The target is a nitrogen fixation protein from Acetobacteraceae, and the sequence shown may be only one domain of it. The binder is a 77-residue minibinder.

Target sequence: MTARPGAAASAASRRDEGARPAAAPAPRPPRMAAGATLCPSVSGDPRNAPVIIGVVGEGGVVANLPTPIPLTPGMRARIGGTPEARFRLAGPCAERHCAHWKDAACSLIGRMQEAVAGFVEPREPGAAVPRCGIRAACRWWVQLGPEACHTCPHVHYNPSV

Starting binder sequence: MERVFRLRFPSEEALDDFLLEAVQYYAEHIDPAGSGVDIELLPKGPGEGRPTVTIRADRITPEVEALVRMAREAARQ

Predicted structure:
Amino acid sequence: MTARPGAAASAASRRDEGARPAAAPAPRPPRMAAGATLCPSVSGDPRNAPVIIGVVGEGGVVANLPTPIPLTPGMRARIGGTPEARFRLAGPCAERHCAHWKDAACSLIGRMQEAVAGFVEPREPGAAVPRCGIRAACRWWVQLGPEACHTCPHVHYNPSV
Amino acid sequence: MERVFRLRFPSEEALDDFLLEAVQYYAEHIDPAGSGVDIELLPKGPGEGRPTVTIRADRITPEVEALVRMAREAARQ
Repeated sequence: MTARPGAAASAASRRDEGARPAAAPAPRPPRMAAGATLCPSVSGDPRNAPVIIGVVGEGGVVANLPTPIPLTPGMRARIGGTPEARFRLAGPCAERHCAHWKDAACSLIGRMQEAVAGFVEPREPGAAVPRCGIRAACRWWVQLGPEACHTCPHVHYNPSV
Repeated sequence: MERVFRLRFPSEEALDDFLLEAVQYYAEHIDPAGSGVDIELLPKGPGEGRPTVTIRADRITPEVEALVRMAREAARQ
């Protein structure tokens, strides 16, 4: 998954501006490429450079972590199954190389929003969103803002599709 | 008021074990949706010596104390 040029202005992350002017020496999360956006729902395949951003809880609803944690080879070896079955994983958005990429955008989050509409009550405009460690760089956030974040906990990875 | 705990681990394996248990513990016992405890787990790899974790919490609760004890046990190995 890779960043798209059309999202350059939205890619100016408060946390990771590491591509352009040198930022202050404050501690930083794992470095993202300049202009890169993140898919909040990738598999644990090492090629996705996955980070753990949440844990699958009761009813399949994801509980977000406040800080992303890299999924290292050592962690993968210890999990004993598919990491994405237990954790919400994020990694670079593949954009045009992703099966869900349509019309210069990720089509998955919109379809998931429609799919959960019958199970999740609509929220008032401006309702608080869960904390998220990757929000500033998240593909779904860039495309739909808070509505994506209200949908996201109810989406789970399905490798069959 | 923030509380900060810094732990050094004897190996990357010990840090990995702790982190997997810690994220699971967080999801089961600490409310990430803004209920009042703001916890950050900031791991650092061996590129700066031994692997470490910094745990930041906005207040100390029994759950935060349990998380820090888990980290201390894993760090002692």

The site on the target is mostly hydrophobic. I52, V55, A63, N64 and F87 lie in strands, and G74, M75, R78, I79 and R86 in helices. The loop stretch L65, P66, T67, P68, I69, P70 and T72 adds more nonpolar surface, and R131 sits in another loop. R78, R86 and R131 bring positive charge.

The starting binder meets this site mainly with its first helix. There L19, L20 and V23 cover M75, I79, V55, L65 and F87, while Y26 rests against L65 and P66, A27 against V55, and P32 against A63. D16 hydrogen-bonds to T72, D17 forms a salt bridge with R78, and E13 also lies against R78. Beyond the helix, D38 in a loop pairs with R131, and L41 in the second strand touches I69.

Structures and rankings alike are computed, not measured, so whether any of these designs really binds is unknown. Each round is compared with the running best.

Round 1 tries E13F/V23K, two mutations in helix 1. The pair underperforms the running best by a wide margin in silico, and the starting design stays in place. E13 lies against the target's R78, and V23 sits among V55, L65 and F87. With both changed, the model no longer places the binder reliably, so the new contacts can't be read. A likely reason is that a charged lysine suits that nonpolar pocket poorly, though the share due to E13F is unknown.

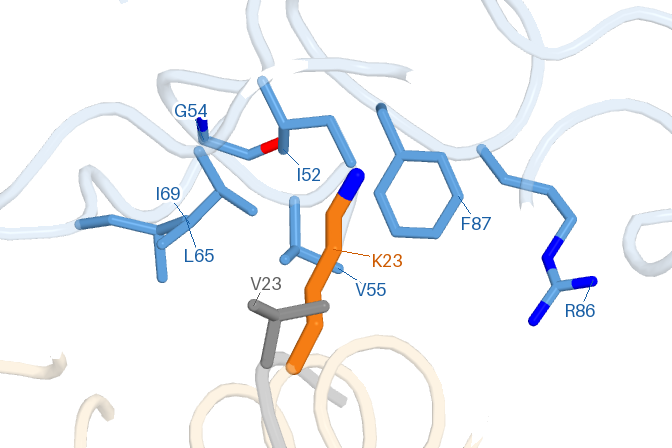
V23K in orange over the old valine in gray, laid onto the earlier design's pose, with the target's V55, L65 and F87 among the residues in blue. Each close-up shows one of several predicted models, with close polar atoms joined by dashes; the discussion ignores those that don't recur across predictions.

Round 2 makes a single helix 1 mutation, D16A. Predicted affinity decreases, and the mutation is not kept. D16 hydrogen-bonds to T72 and touches G74 and M75; A16 still reaches G74 and M75 but has no polar group to offer T72. The binder also shifts in the model: E13 and D17 come away from R78 and L20 from F87, while L19 and V23 gain I69. The lost hydrogen bond probably matters, since alanine can't replace it.

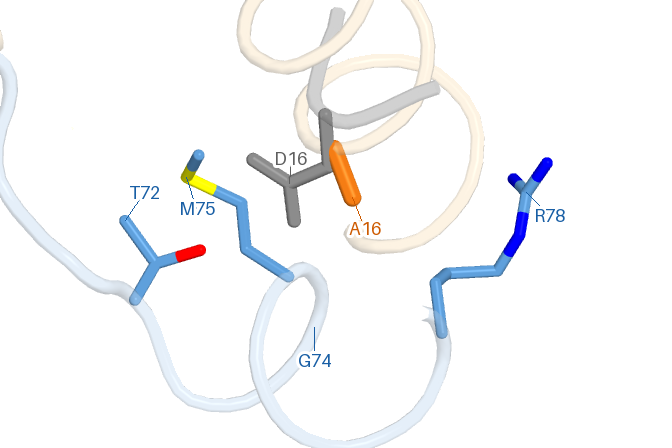
D16A beside the target's T72, G74, M75 and R78.

Round 3 combines R8E in the first strand with D31L near the end of helix 1. This pair outperforms the start in silico and becomes the running best. Residue 8 has no lasting contact with the target as either arginine or glutamate. D31 has none either, but L31 settles against A63, and the backbone of L41 now hydrogen-bonds to T67. Swapping a charge for a nonpolar side chain beside an alanine plausibly helps, although the two mutations are not tested apart.

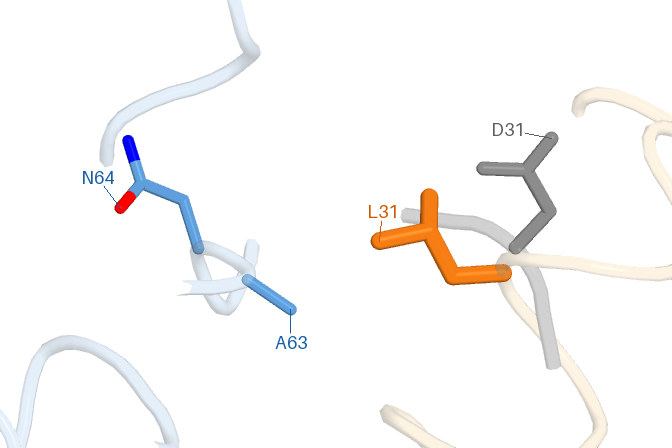
D31L near the target's A63 and N64.

Round 4 reshapes the middle of helix 1 with L19M/L20F. It falls far behind in silico, so both leucines stay. M19 keeps M75 and adds I69. F20 holds on to I79 and gains R78, but loses M75 and F87, and V23 separates from V55. The larger, rigid aromatic ring may fit less well than leucine at position 20, but the result belongs to the pair.

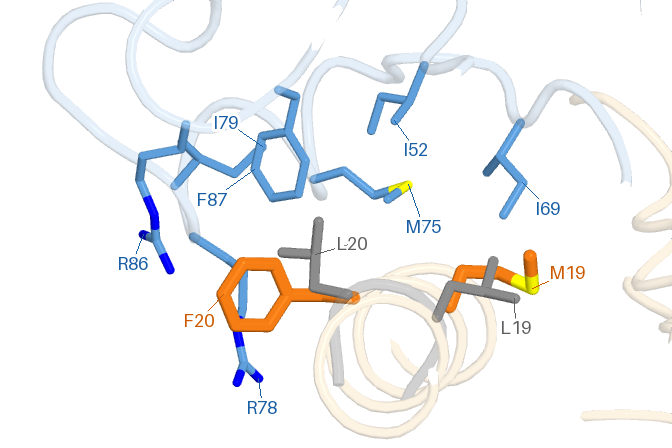
L19M and L20F against the target's I69, M75, R78, I79 and F87.

Round 5 places G36D in the loop before the second strand. The variant underperforms in silico and is dropped. The backbone of G36 hydrogen-bonds to R131, and D36 makes no lasting contact, despite carrying a charge opposite to arginine's. E40 and L41 also lose their contacts with T67, while E13 gains a salt bridge with R78. Perhaps any side chain here disturbs a loop that glycine allows.

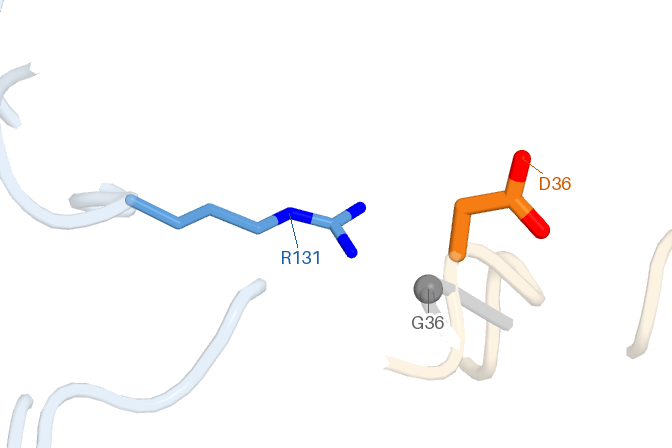
G36D in the loop near the target's R131.

Round 6 trims the neighboring loop residue with V37A. Predicted affinity is essentially unchanged, so the running best stays as it is. The backbone of V37 hydrogen-bonds to R131, and in the variant that bond is gone with nothing in its place. The model seems to tolerate both the smaller side chain and the missing bond.

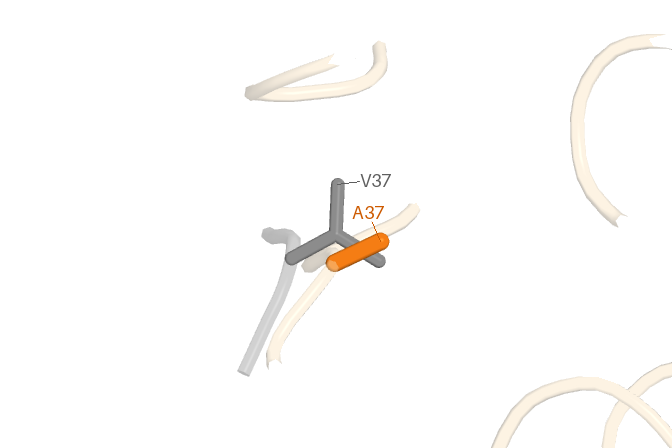
V37A in the binder's loop, with no target residue close enough to be drawn.

Round 7 pairs E8R, which restores the starting residue in strand 1, with G45A in a loop. The pair performs about level with the running best in silico and is not adopted. Neither position has a lasting target contact before or after, which fits the flat result. It also hints that R8E adds little to the gain in round 3, although G45A could mask a small effect.

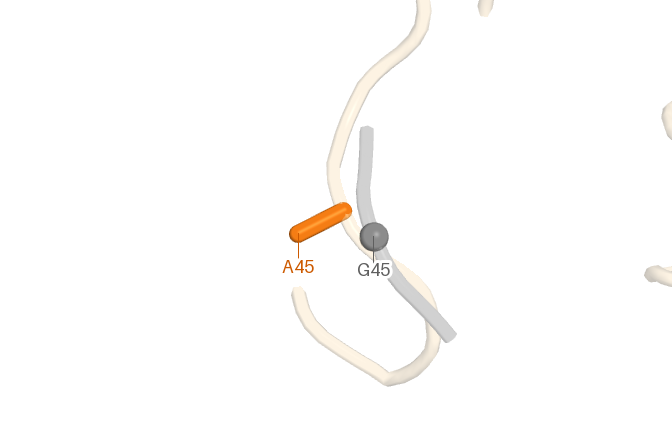
G45A in a binder loop, with no target residue close enough to be drawn.

Round 8 joins A27M in helix 1 to L41S in strand 2. Predicted affinity decreases, and neither mutation is carried forward. M27 keeps V55 and reaches further, to G57 and A63. S41 loses the backbone hydrogen bond to T67 and only grazes I69 and P70. The binder shifts, with new contacts from D16, L19 and L20. Extra contact from methionine does not rescue the pair; its bulk or the small, polar serine could be at fault.

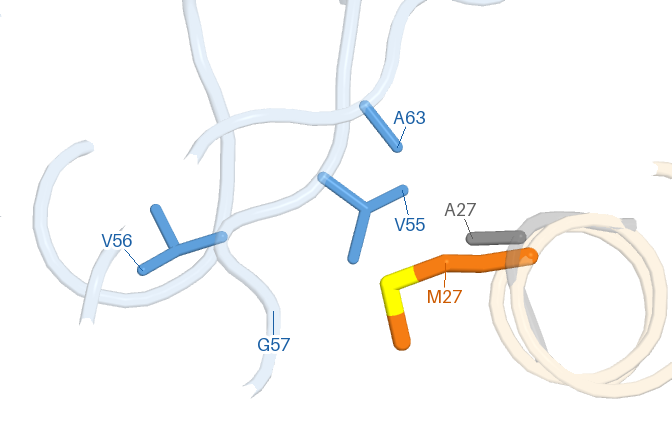
A27M near the target's V55, V56, G57 and A63.

Round 9 tests D16Y in helix 1 with P43E in strand 2. This is a large drop in silico, and the running best stands. Y16 lies against T72 and M75 but does not keep the aspartate's hydrogen bond to T72. P43 rests on I69, whereas E43 makes only slight contact with P70. L19 trades M75 for I69. A charged glutamate is a poor match for nonpolar I69, which may add to the loss at position 16.

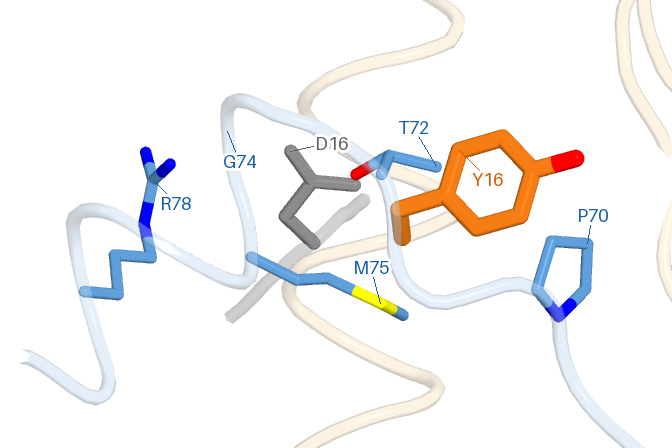
D16Y beside the target's P70, T72, G74, M75 and R78.

Round 10 returns to the helix core with L20A/V23I. The variant underperforms by a wide margin in silico and is set aside. L20 touches M75, I79 and F87, but A20 touches only R78. I23 keeps F87 and picks up I69 while giving up V55 and L65. The binder shifts, and L41 loses its bond to T67. Alanine is probably too small to fill leucine's place, but V23I may contribute.

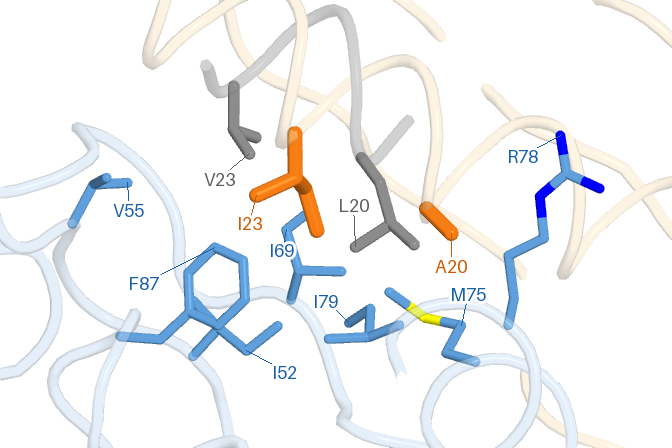
L20A and V23I among the target's V55, I69, M75, R78, I79 and F87.

Round 11 combines P32A at the end of helix 1 with V37G in the following loop. Predicted affinity decreases, so P32 and V37 remain. By this stage residue 32 has no lasting target contact, with either side chain. G37 lacks the backbone hydrogen bond to R131, and V23 loses V55. The missing bond alone is a weak explanation, because V37A loses it too at no cost. Added flexibility from glycine, or from losing the proline, is possible.

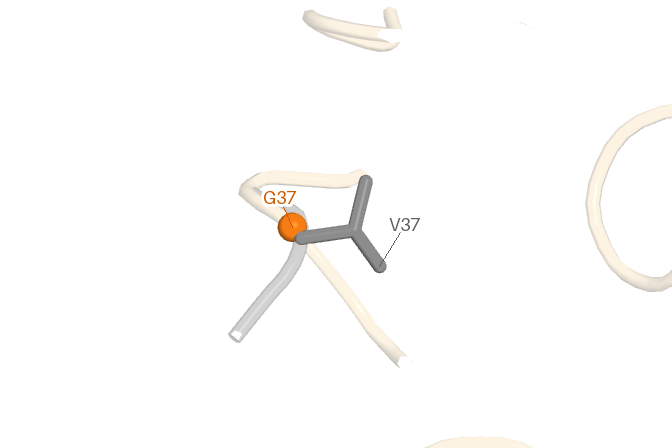
V37G in the binder's loop, with no target residue close enough to be drawn.

Round 12 changes two helix 1 residues with D17N/A27R. It underperforms heavily in silico and is rejected. D17 forms a salt bridge with R78, and A27 fits against V55. The model gives no dependable placement for the variant, so its contacts stay unknown. Asparagine lacks the charge for a salt bridge, and arginine is long and charged for a spot beside valine; either could be responsible.

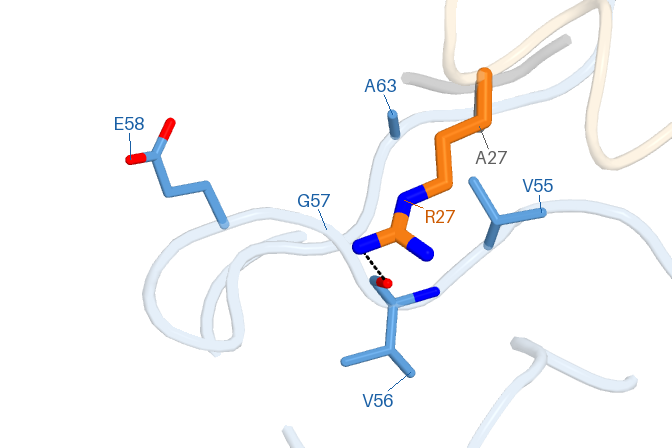
A27R near the target's V55, V56, G57, E58 and A63.

Round 13 brings E12Q in helix 1 together with D38N in the loop. The pair outperforms the running best in silico and replaces it. Residue 12 has no lasting target contact before or after. D38 only skims R131 in the running best, while N38 sits against it and hydrogen-bonds to it. A neutral polar side chain evidently can serve this arginine in the model, though E12Q may share the credit.

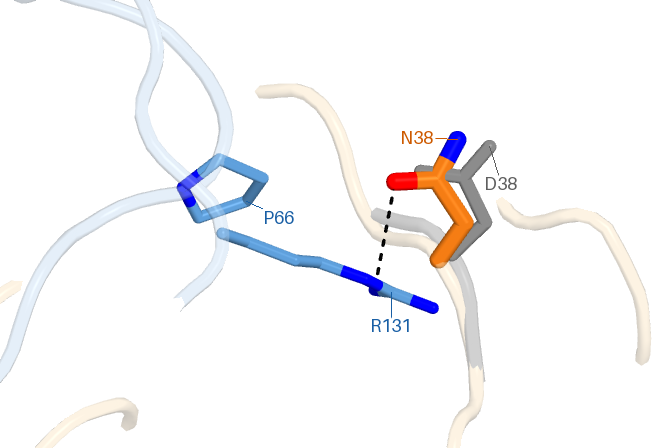
D38N near the target's P66 and R131.

Round 14 makes one conservative mutation in strand 2, I39V. Predicted affinity increases, and V39 joins the running best. Its own contact hardly changes, since isoleucine and valine both make only marginal contact with P66. Elsewhere, L19 gains I69 alongside M75. The contacts do not show how losing one methyl-sized piece of side chain produces this gain.

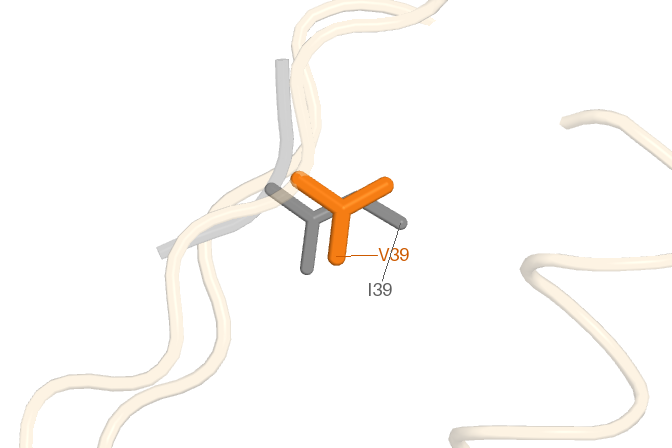
I39V in strand 2, with no target residue close enough to be drawn.

Round 15 tests L19F/L31E, both in helix 1. The result is far worse in silico, and both leucines are retained. F19 still touches I69 and M75, and E31 still touches A63, so the direct contacts look intact. Around them, G36 loses R131, and E40 and L41 lose T67. A charge beside A63 is a plausible problem, in line with the gain when D31L came in, but the bulkier F19 may also matter.

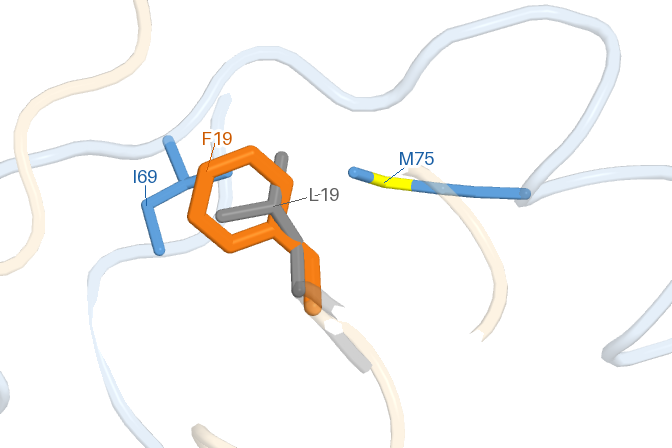
L19F against the target's I69 and M75.

Round 16 pairs D16A with L20M. Predicted affinity drops sharply, and the running best is unchanged. The model now docks the binder differently: A16 makes only light contact with N64, P66 and R131, and M20 moves to L65, P66, T67 and I69. The hydrogen bond to T72 is gone, as are leucine's contacts with M75, I79 and F87. Alanine's lack of a polar group again fits the loss, with L20M's part unresolved.

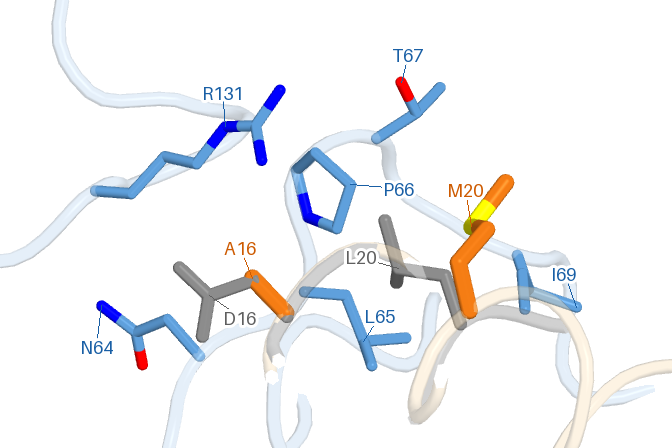
D16A and L20M in the new pose, with the old binder laid onto it, near the target's N64, L65, P66, T67, I69 and R131.

Round 17 sets D16P in helix 1 alongside P46L in a loop. The pair underperforms by a wide margin in silico and is discarded. D16 holds T72 and M75, and P46 also touches T72. With both replaced, the binder has no reliable modelled position. Proline tends to disrupt helices and cannot supply aspartate's polar side chain, which probably hurts, though P46L is not isolated.

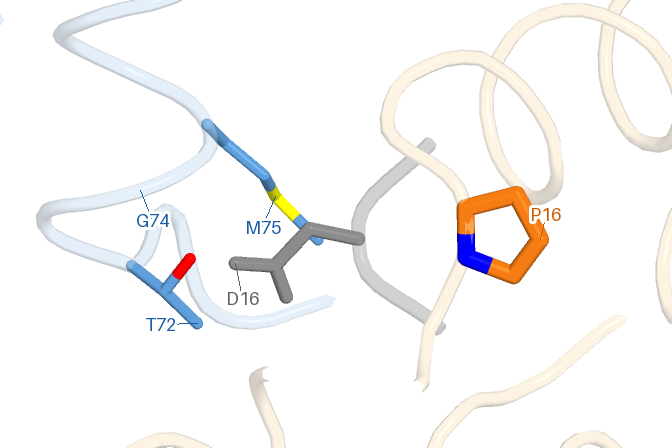
D16P laid onto the earlier design's pose, beside the target's T72, G74 and M75.

Round 18 alters the R131-facing loop with G36A/N38K. It underperforms in silico, so G36 and N38 stay. A36 loses the backbone hydrogen bond and only brushes R131. K38 touches both P66 and R131, but puts one positive charge near another. D16 gains G74 and L41 gains I69, while L19 and P43 lose I69. Like charges may repel here, and the alanine may disturb the loop as G36D seems to.

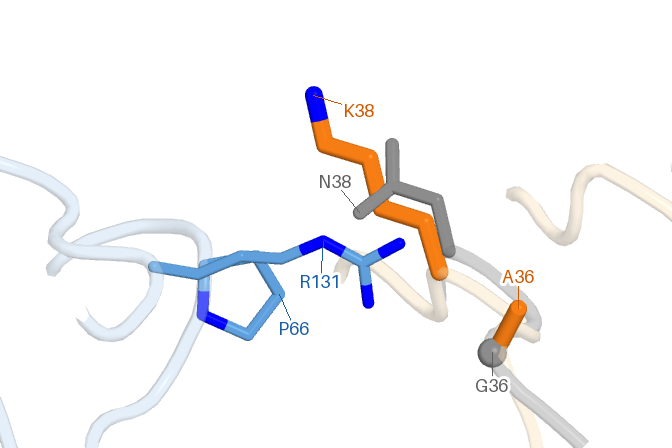
G36A and N38K near the target's P66 and R131.

The overall best is the design from round 14, which carries R8E, E12Q, D31L, D38N and I39V. It outperforms the start by a wide margin in silico.

Final binder sequence: MERVFRLEFPSQEALDDFLLEAVQYYAEHILPAGSGVNVELLPKGPGEGRPTVTIRADRITPEVEALVRMAREAARQ

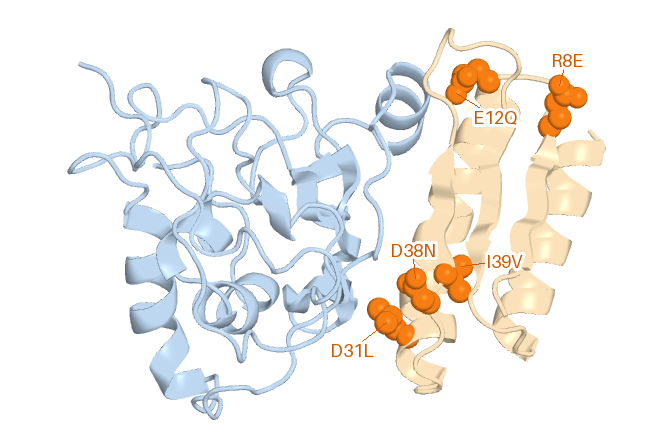
The whole final complex, with the target in pale blue, the binder in pale orange, and the side chains that differ from the start as orange spheres.

What the predictions favor is a helix that sets a nonpolar face against the target's V55, L65, I69, M75, I79 and F87, with polar contacts at chosen points. Position 20 favors leucine: phenylalanine, alanine and methionine all come with large losses, though always beside another mutation. Leucine at 19 and valine at 23 also look best kept, on similarly shared evidence. A small residue suits 27, next to V55, and a nonpolar one suits 31, next to A63.

Position 16 has the clearest case. Aspartate, which hydrogen-bonds to T72, is favored over alanine in a test of that mutation alone, and tyrosine and proline also fail in pairs. An acid at 17 is a sensible partner for R78, though its only test is shared. Near R131, the predictions favor glycine at 36 and a neutral asparagine at 38, while alanine is tolerated at 37. In strand 2, nonpolar residues at 41 and 43 are the safer choice near T67 and I69, and valine at 39 is favored for reasons the contacts leave open.

The main things to avoid are charges against the nonpolar surface, a residue at 16 that gives up the bond to T72, and side chains on the glycine at 36. More contact is not enough by itself, as A27M/L41S and G36A/N38K both show.